Student: A leucine sits between a lysine and an aspartate on a strand of the target, an OB domain-containing protein from Acetobacteraceae. A 94-residue minibinder lies against it.

Target: MRTAQTQADEKESGQIALFGGSEPEKIRLPAIADWPETERLTFEAEAIGFHISAHPLDMYAVALKRLGVVSSSRIEPRAQAGATRVKLAGTVSGKKERITRTGSRMMWLTLSDMEGSFEVTLFSEILTRVREQLVEGAALLVTADIKIESESLRITAIDLTPLMDAAAQAGASVRVWLDSTEPLAQIRTLLTQEGRGKGRVTLIPNTGLDRKLDIILPGGFNVSPRLTQAMKLLPGVAAVEDV

Starting binder: MKEIYIKIAFIDKEKFKEKDKFIKKFDDNTLVIYVPDDEEEMEEYLDKAVEIIREYFKKTDGIILDFNGFTSSEDLKIATFIVEKFNDLNEEEE

Tutor: That is the target's Leu213, and the binder's fourth strand pairs with the backbone around it. Every structure and binding outcome here is a prediction from a modeled interface, not a measurement. Each design is compared with the reference, the best so far.

Student: The binder's Glu84, in its third helix, touches the target's Thr181 and Leu184. Could glutamate 84 to aspartate boost binding?

Tutor: No, predicted binding falls, and no reliable placement emerges. The shorter side chain may not reach those neighbors.

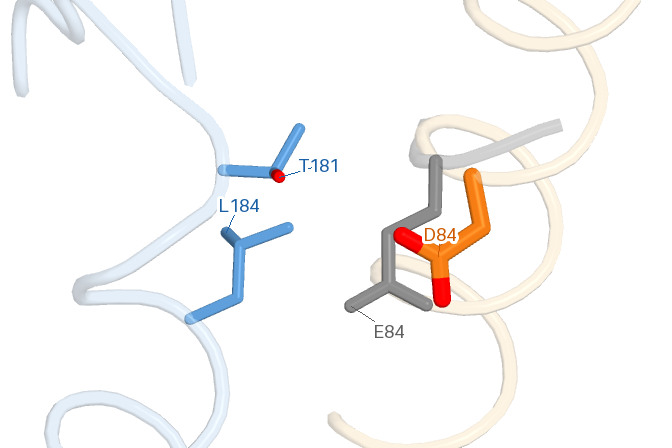
Glutamate 84 to aspartate, overlaid on the reference pose near Thr181 and Leu184, with the old side chain gray, the new orange and target residues blue. Throughout, dashed lines are the polar contacts of just the one model drawn; only those that persist from model to model count as bonds in the text.

Student: Binder Ile64 touches target Ile216, while binder Leu65 touches Ile215 and pairs with the Asp214 and Ile216 backbone. Do isoleucine 64 to leucine and leucine 65 to glutamate leave binding intact?

Tutor: No, they are predicted to impair it severely, leaving the pose uncertain. A charge against greasy Ile215 is a plausible cause, though the edits aren't separated.

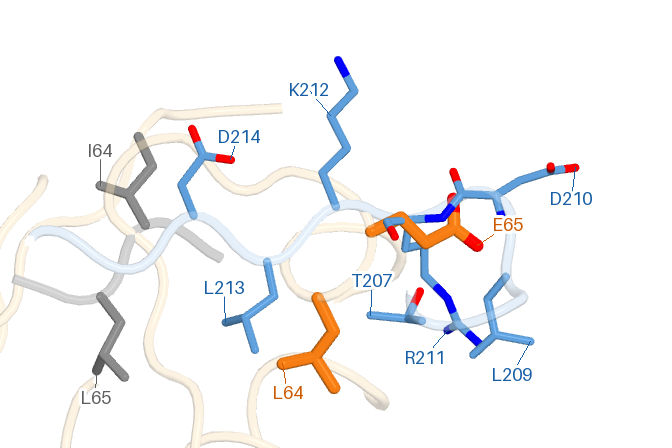
Isoleucine 64 to leucine and leucine 65 to glutamate, overlaid near target Lys212, Leu213 and Asp214.

Student: On that strand, binder Asp66 touches target Ile216. What's the verdict on aspartate 66 to glutamate?

Tutor: Very favorable: predicted binding improves greatly, and this becomes the reference. Glu66 still meets Ile216, perhaps more comfortably with its extra methylene. The binder shifts, losing Asn68's hydrogen bond to target Gly219 but bringing Phe57, Thr80 and Val83 against target Leu213, Arg188 and Leu203, respectively.

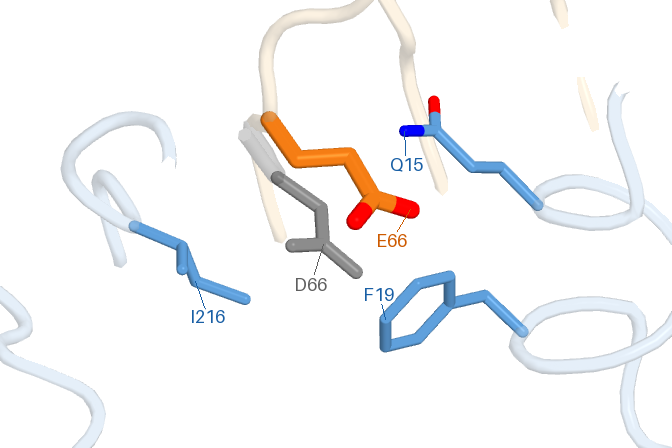
Aspartate 66 to glutamate, with target Gln15, Phe19 and Ile216.

Student: Binder Phe86, in the third helix, rests on target Leu213. Statement: phenylalanine 86 to serine would impair recognition. True?

Tutor: True, predicted recognition suffers badly, with no dependable pose. Small, polar serine probably can't replace the ring's hydrophobic cover.

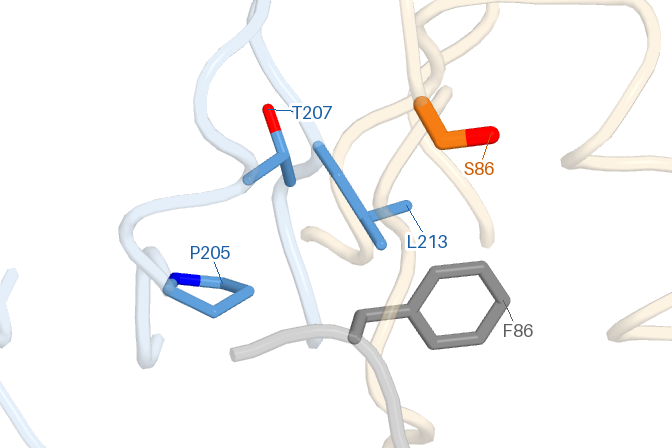
Phenylalanine 86 to serine, overlaid near target Pro205, Thr207 and Leu213.

Student: Binder Lys58, in the second helix, has a backbone hydrogen bond with target Arg211, and loop residue Asn87 touches target Ser180 and Thr181. Could lysine 58 to arginine with asparagine 87 to serine boost binding?

Tutor: No, the model expects weaker binding. Arg58 keeps the bond, but Ser87 only grazes target Thr181, Pro205 and Asn206. That thinner packing may contribute.

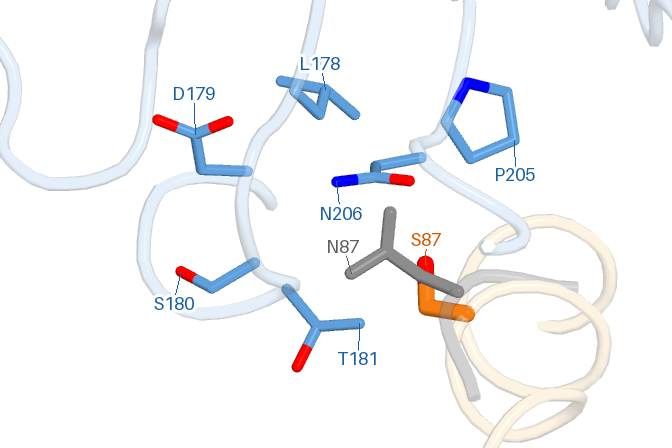
Asparagine 87 to serine, with target Ser180, Thr181, Pro205 and Asn206.

Student: Binder Tyr5, on the first strand, has no stable target contact; Leu65 touches target Leu213 and Ile215. Do tyrosine 5 to asparagine and leucine 65 to methionine leave binding intact?

Tutor: No, modeled binding is much weaker. Met65 keeps the strand pairing and Ile215 but loses Leu213, and Asn5 finds no partner. In the shifted pose, binder Glu3 gains a salt bridge to target Lys212, while Val83 leaves Leu203. Either poorer packing or a disturbed binder fold could be responsible.

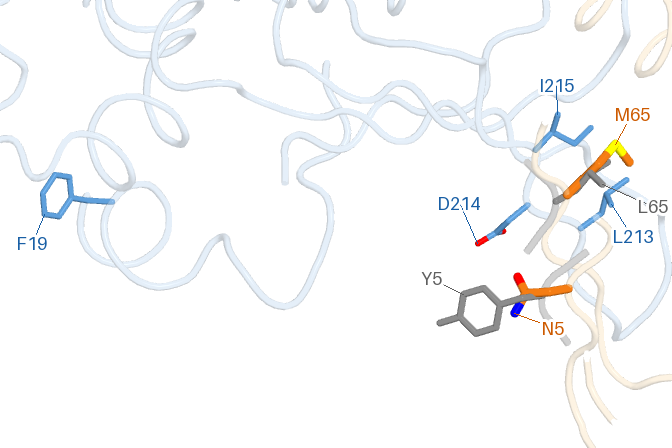
Tyrosine 5 to asparagine and leucine 65 to methionine, with target Phe19, Leu213 and Ile215.

Student: Binder Asp27, on the second strand, has no lasting target contact. What's the verdict on aspartate 27 to serine plus leucine 65 to lysine, at that same Leu213 and Ile215 patch?

Tutor: Very unfavorable, with far weaker predicted binding and no trustworthy pose. Both charges at 65 have now accompanied large losses, suggesting a nonpolar site, though neither came alone.

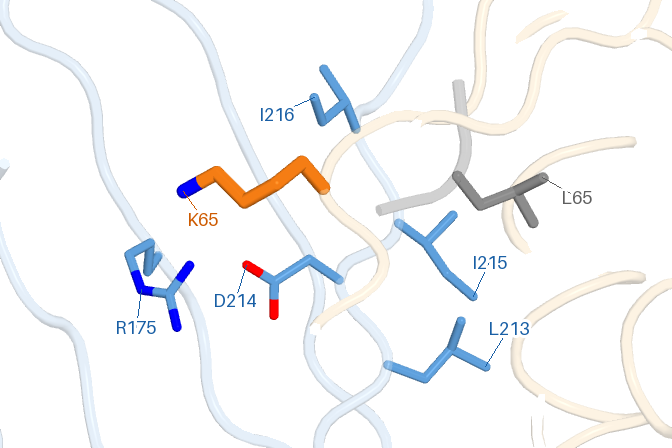
Leucine 65 to lysine, overlaid near target Leu213, Asp214 and Ile215.

Student: Binder Tyr5 still lacks a partner, and Lys58 bonds to target Arg211. Statement: tyrosine 5 to phenylalanine with lysine 58 to proline would impair recognition. True?

Tutor: True, and the predicted loss is large. Phe5 stays unengaged and the backbone bond survives, but the binder's third helix loses contact with target Arg188, Leu203 and Pro218. Proline may strain the second helix; the contacts don't settle it.

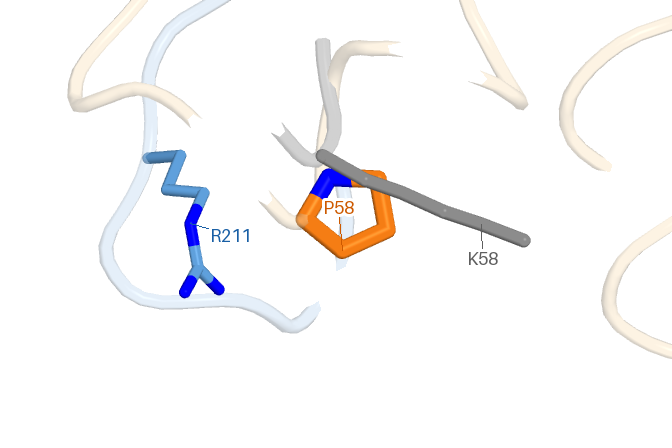
Lysine 58 to proline, with target Arg211.

Student: Binder Asn87 touches target Ser180 and Thr181, and Asp88 brushes Asn206 and Thr207. Could asparagine 87 to leucine with aspartate 88 to asparagine boost binding?

Tutor: Yes, predicted binding improves, and both edits enter the reference. Leu87 spreads across target Asp179, Ser180, Thr181 and Pro205, and Asn88 pairs its backbone with Asn206. Broader packing and an anchored loop could both help.

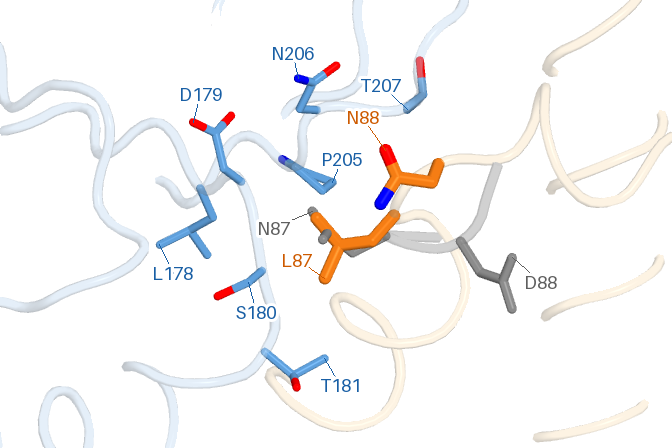
Asparagine 87 to leucine and aspartate 88 to asparagine, with target Asp179 to Thr181 and Pro205 to Thr207.

Student: Binder Ile63 touches target Leu213 and pairs with the Lys212 and Asp214 backbone; Leu87 has the contacts just described. Do isoleucine 63 to lysine and leucine 87 to serine leave binding intact?

Tutor: No, computed binding drops sharply, and the placement is unreliable. Two hydrophobic side chains disappear together, and either might matter.

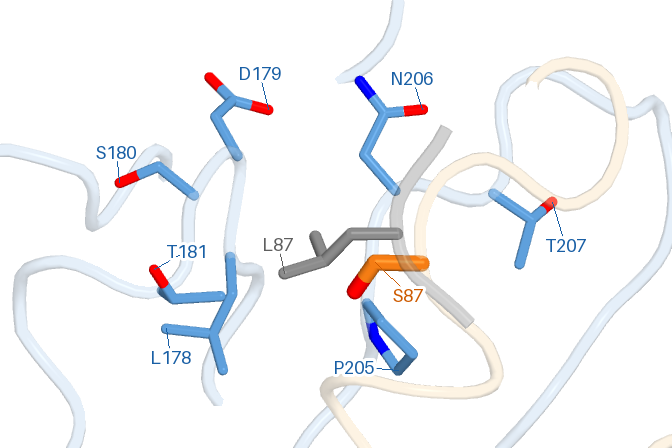
Leucine 87 to serine, overlaid near target Asp179, Ser180, Thr181 and Pro205.

Student: Binder Leu65 now touches target Ile215 and keeps its strand pairing. What's the verdict on leucine 65 to isoleucine?

Tutor: Neutral. Predicted binding is about unchanged, so leucine stays. The pose shifts, and Ile65 holds the pairing while touching Leu213 and Ile215. Another branched hydrophobe apparently serves as well.

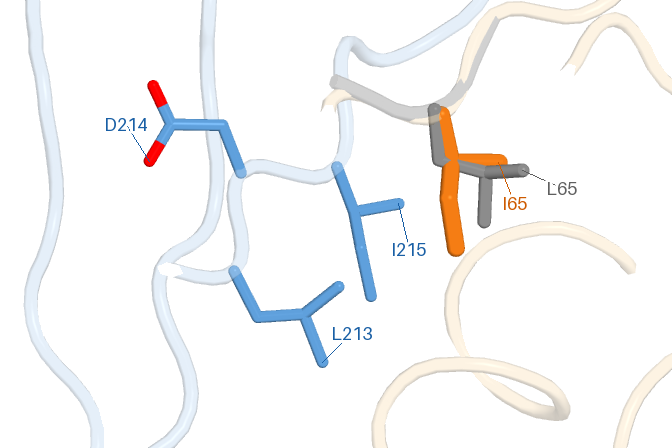
Leucine 65 to isoleucine, with the old binder overlaid on the new pose near target Leu213 and Ile215.

Student: Binder Lys58 now only skims target Arg211, while Val83, in the third helix, nestles among target Leu184, Leu203, Pro205 and Ile215. Statement: lysine 58 to tyrosine with valine 83 to tryptophan would impair recognition. True?

Tutor: True, severely so in the prediction. Tyr58 reaches target Leu209 and has a backbone bond with Arg211. Trp83 trades Leu203 and Ile215 for target Leu178 through Thr181, the binder moves, and Asn88 loses its backbone bond. The ring may be too bulky.

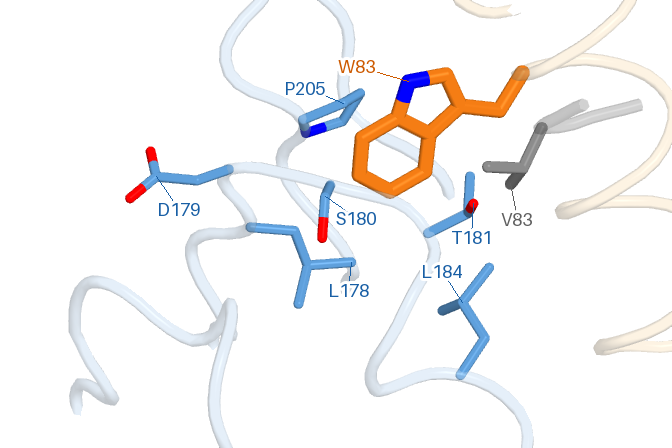
Valine 83 to tryptophan, with the old binder overlaid near target Leu178, Thr181, Leu184 and Pro205.

Student: In that helix, binder Thr80 touches target Leu184 and hydrogen bonds to Arg188. Could threonine 80 to aspartate boost binding?

Tutor: No, predicted binding stays level, and threonine remains. Asp80 keeps Leu184 and forms a salt bridge with Arg188 as the pose shifts. The cost of shedding water from the charges may cancel their attraction.

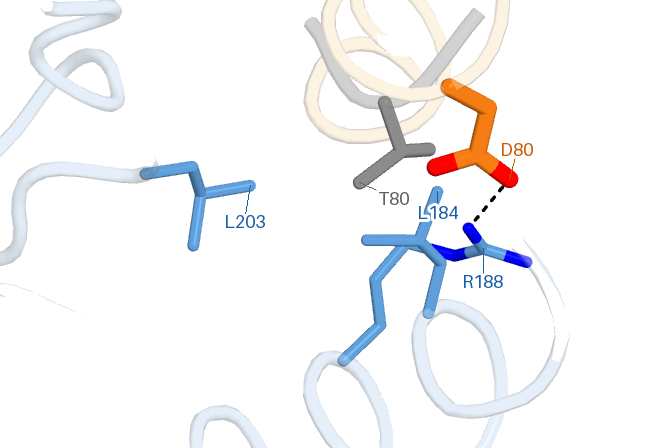
Threonine 80 to aspartate, with target Leu184, Arg188 and Leu203.

Student: Binder Glu3, in a loop, has no consistent target contact. Does glutamate 3 to glutamine leave binding intact?

Tutor: Yes, essentially untouched in the model, so the reference stands. Gln3 has no regular partner either, which probably explains it, although the pose moves.

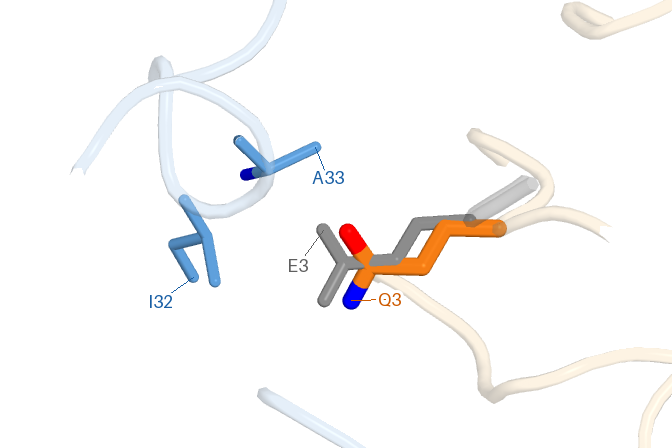
Glutamate 3 to glutamine, with the old binder overlaid near target Ile32 and Ala33.

Student: Binder Val83 sits in its hydrophobic pocket, and Phe86 covers target Pro205 and Leu213. What's the verdict on valine 83 to glutamine with phenylalanine 86 to threonine?

Tutor: Strongly unfavorable: predicted binding is far weaker, with no convincing pose. Both put polar groups against nonpolar surfaces, and the earlier serine suggests that losing Phe86 could suffice.

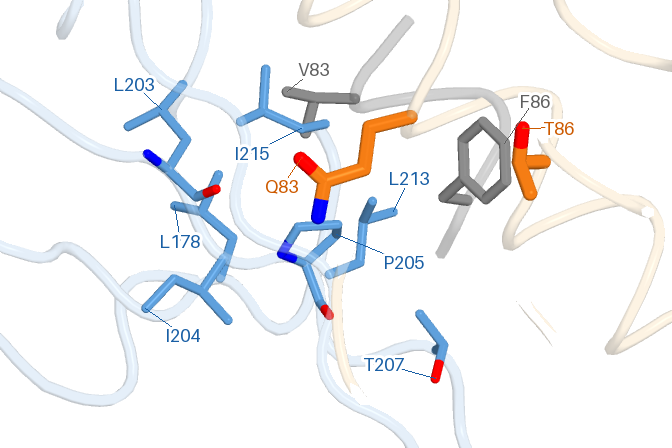
Valine 83 to glutamine and phenylalanine 86 to threonine, overlaid near target Leu203, Pro205, Leu213 and Ile215.

Student: Binder Glu66 touches target Ile216, and Asn88 pairs with Asn206. Statement: glutamate 66 to aspartate with asparagine 88 to aspartate would impair recognition. True?

Tutor: True, predicted recognition falls steeply. Asp66 hardly reaches Ile216, Asp88 disengages, and binder Leu89 loses target Thr207 and Leu209 as the pose shifts. Both edits restore starting residues; the earlier single edit suggests length at 66 is part of the reason.

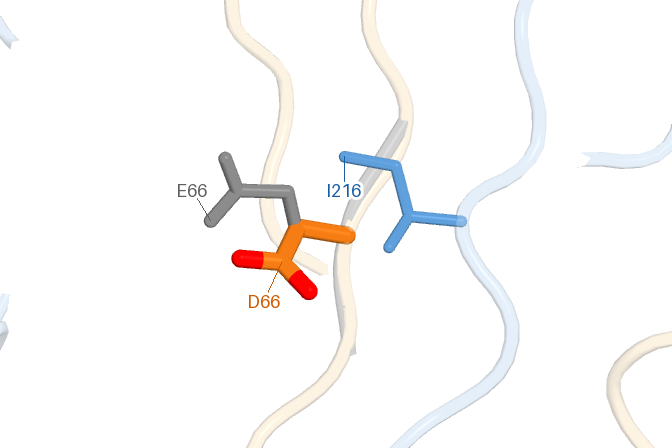
Glutamate 66 to aspartate, with the old binder overlaid near target Ile216.

Student: Binder Val83 still contacts target Leu184, Leu203, Pro205 and Ile215. Could valine 83 to tyrosine boost binding?

Tutor: No, predicted binding is greatly reduced. Tyr83 hydrogen bonds to target Ser180's backbone but abandons Leu203 and Ile215. The binder shifts, and Asn88 and Leu89 lose their backbone bonds. As with tryptophan, a large ring seems to pry the neighboring loop away.

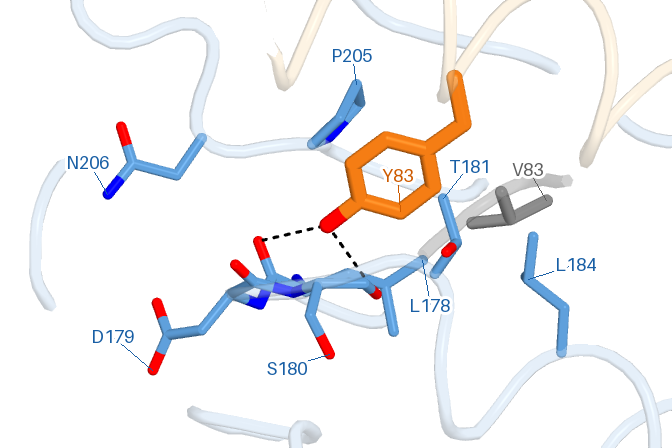
Valine 83 to tyrosine, with target Leu178, Ser180, Leu184 and Pro205.

Student: Neither binder Phe70, in a loop, nor Ser72, in the third helix, holds a target contact. Do phenylalanine 70 to tyrosine and serine 72 to threonine leave binding intact?

Tutor: Yes, and predicted binding improves, making this the reference. Tyr70 lies against target Ile16 and Ala17, while Thr72 lightly brushes a patch including Arg188, Leu191 and Phe221. The pose shifts, bringing binder Tyr5 to target Arg78 and Phe26 to Gln80 and Ala81. The wider footprint may explain the gain, but neither edit can be credited alone.

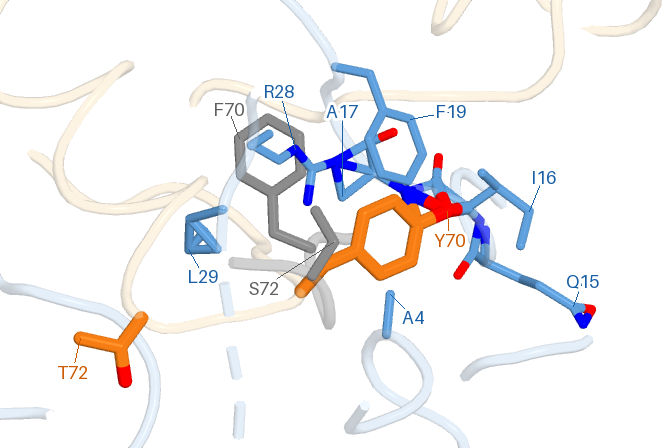
Phenylalanine 70 to tyrosine and serine 72 to threonine, with the old binder overlaid near target Ile16, Ala17 and Phe19.

Student: Which design is best overall?

Tutor: That one, carrying Glu66, Tyr70, Thr72, Leu87 and Asn88. It is predicted to bind far better than the start, with a confidently modeled interface.

Final binder: MKEIYIKIAFIDKEKFKEKDKFIKKFDDNTLVIYVPDDEEEMEEYLDKAVEIIREYFKKTDGIILEFNGYTTSEDLKIATFIVEKFLNLNEEEE

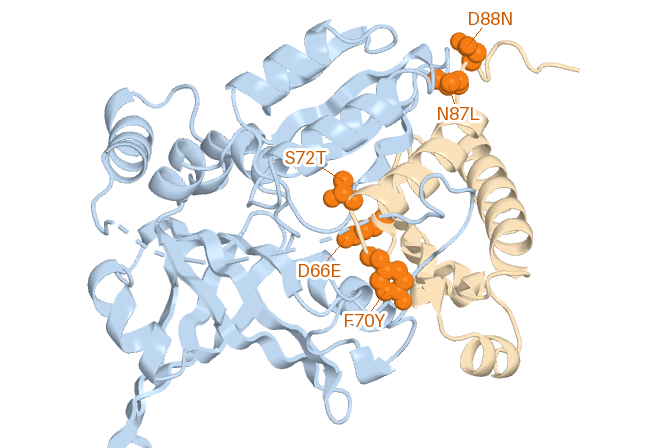
The final complex, target pale blue and binder pale orange, with side chains that differ from the start as orange spheres.

Student: What does this target want from a binder?

Tutor: The predictions favor a strand paired with target Lys212 through Ile216, with branched hydrophobes at binder positions 63 and 65 and glutamate rather than aspartate at 66. On the helix, they favor compact valine at 83 for the pocket by target Leu184, glutamate at 84, and phenylalanine at 86 over Pro205 and Leu213. Position 80 accepts threonine or aspartate. Leu87 with Asn88, and Tyr70 with Thr72, are favored as pairs that extend the interface.

They disfavor large rings at 83 and small polar residues at 86. Charges at 63 or 65, serine at 87 and proline at 58 also look risky, though each appears only alongside another edit.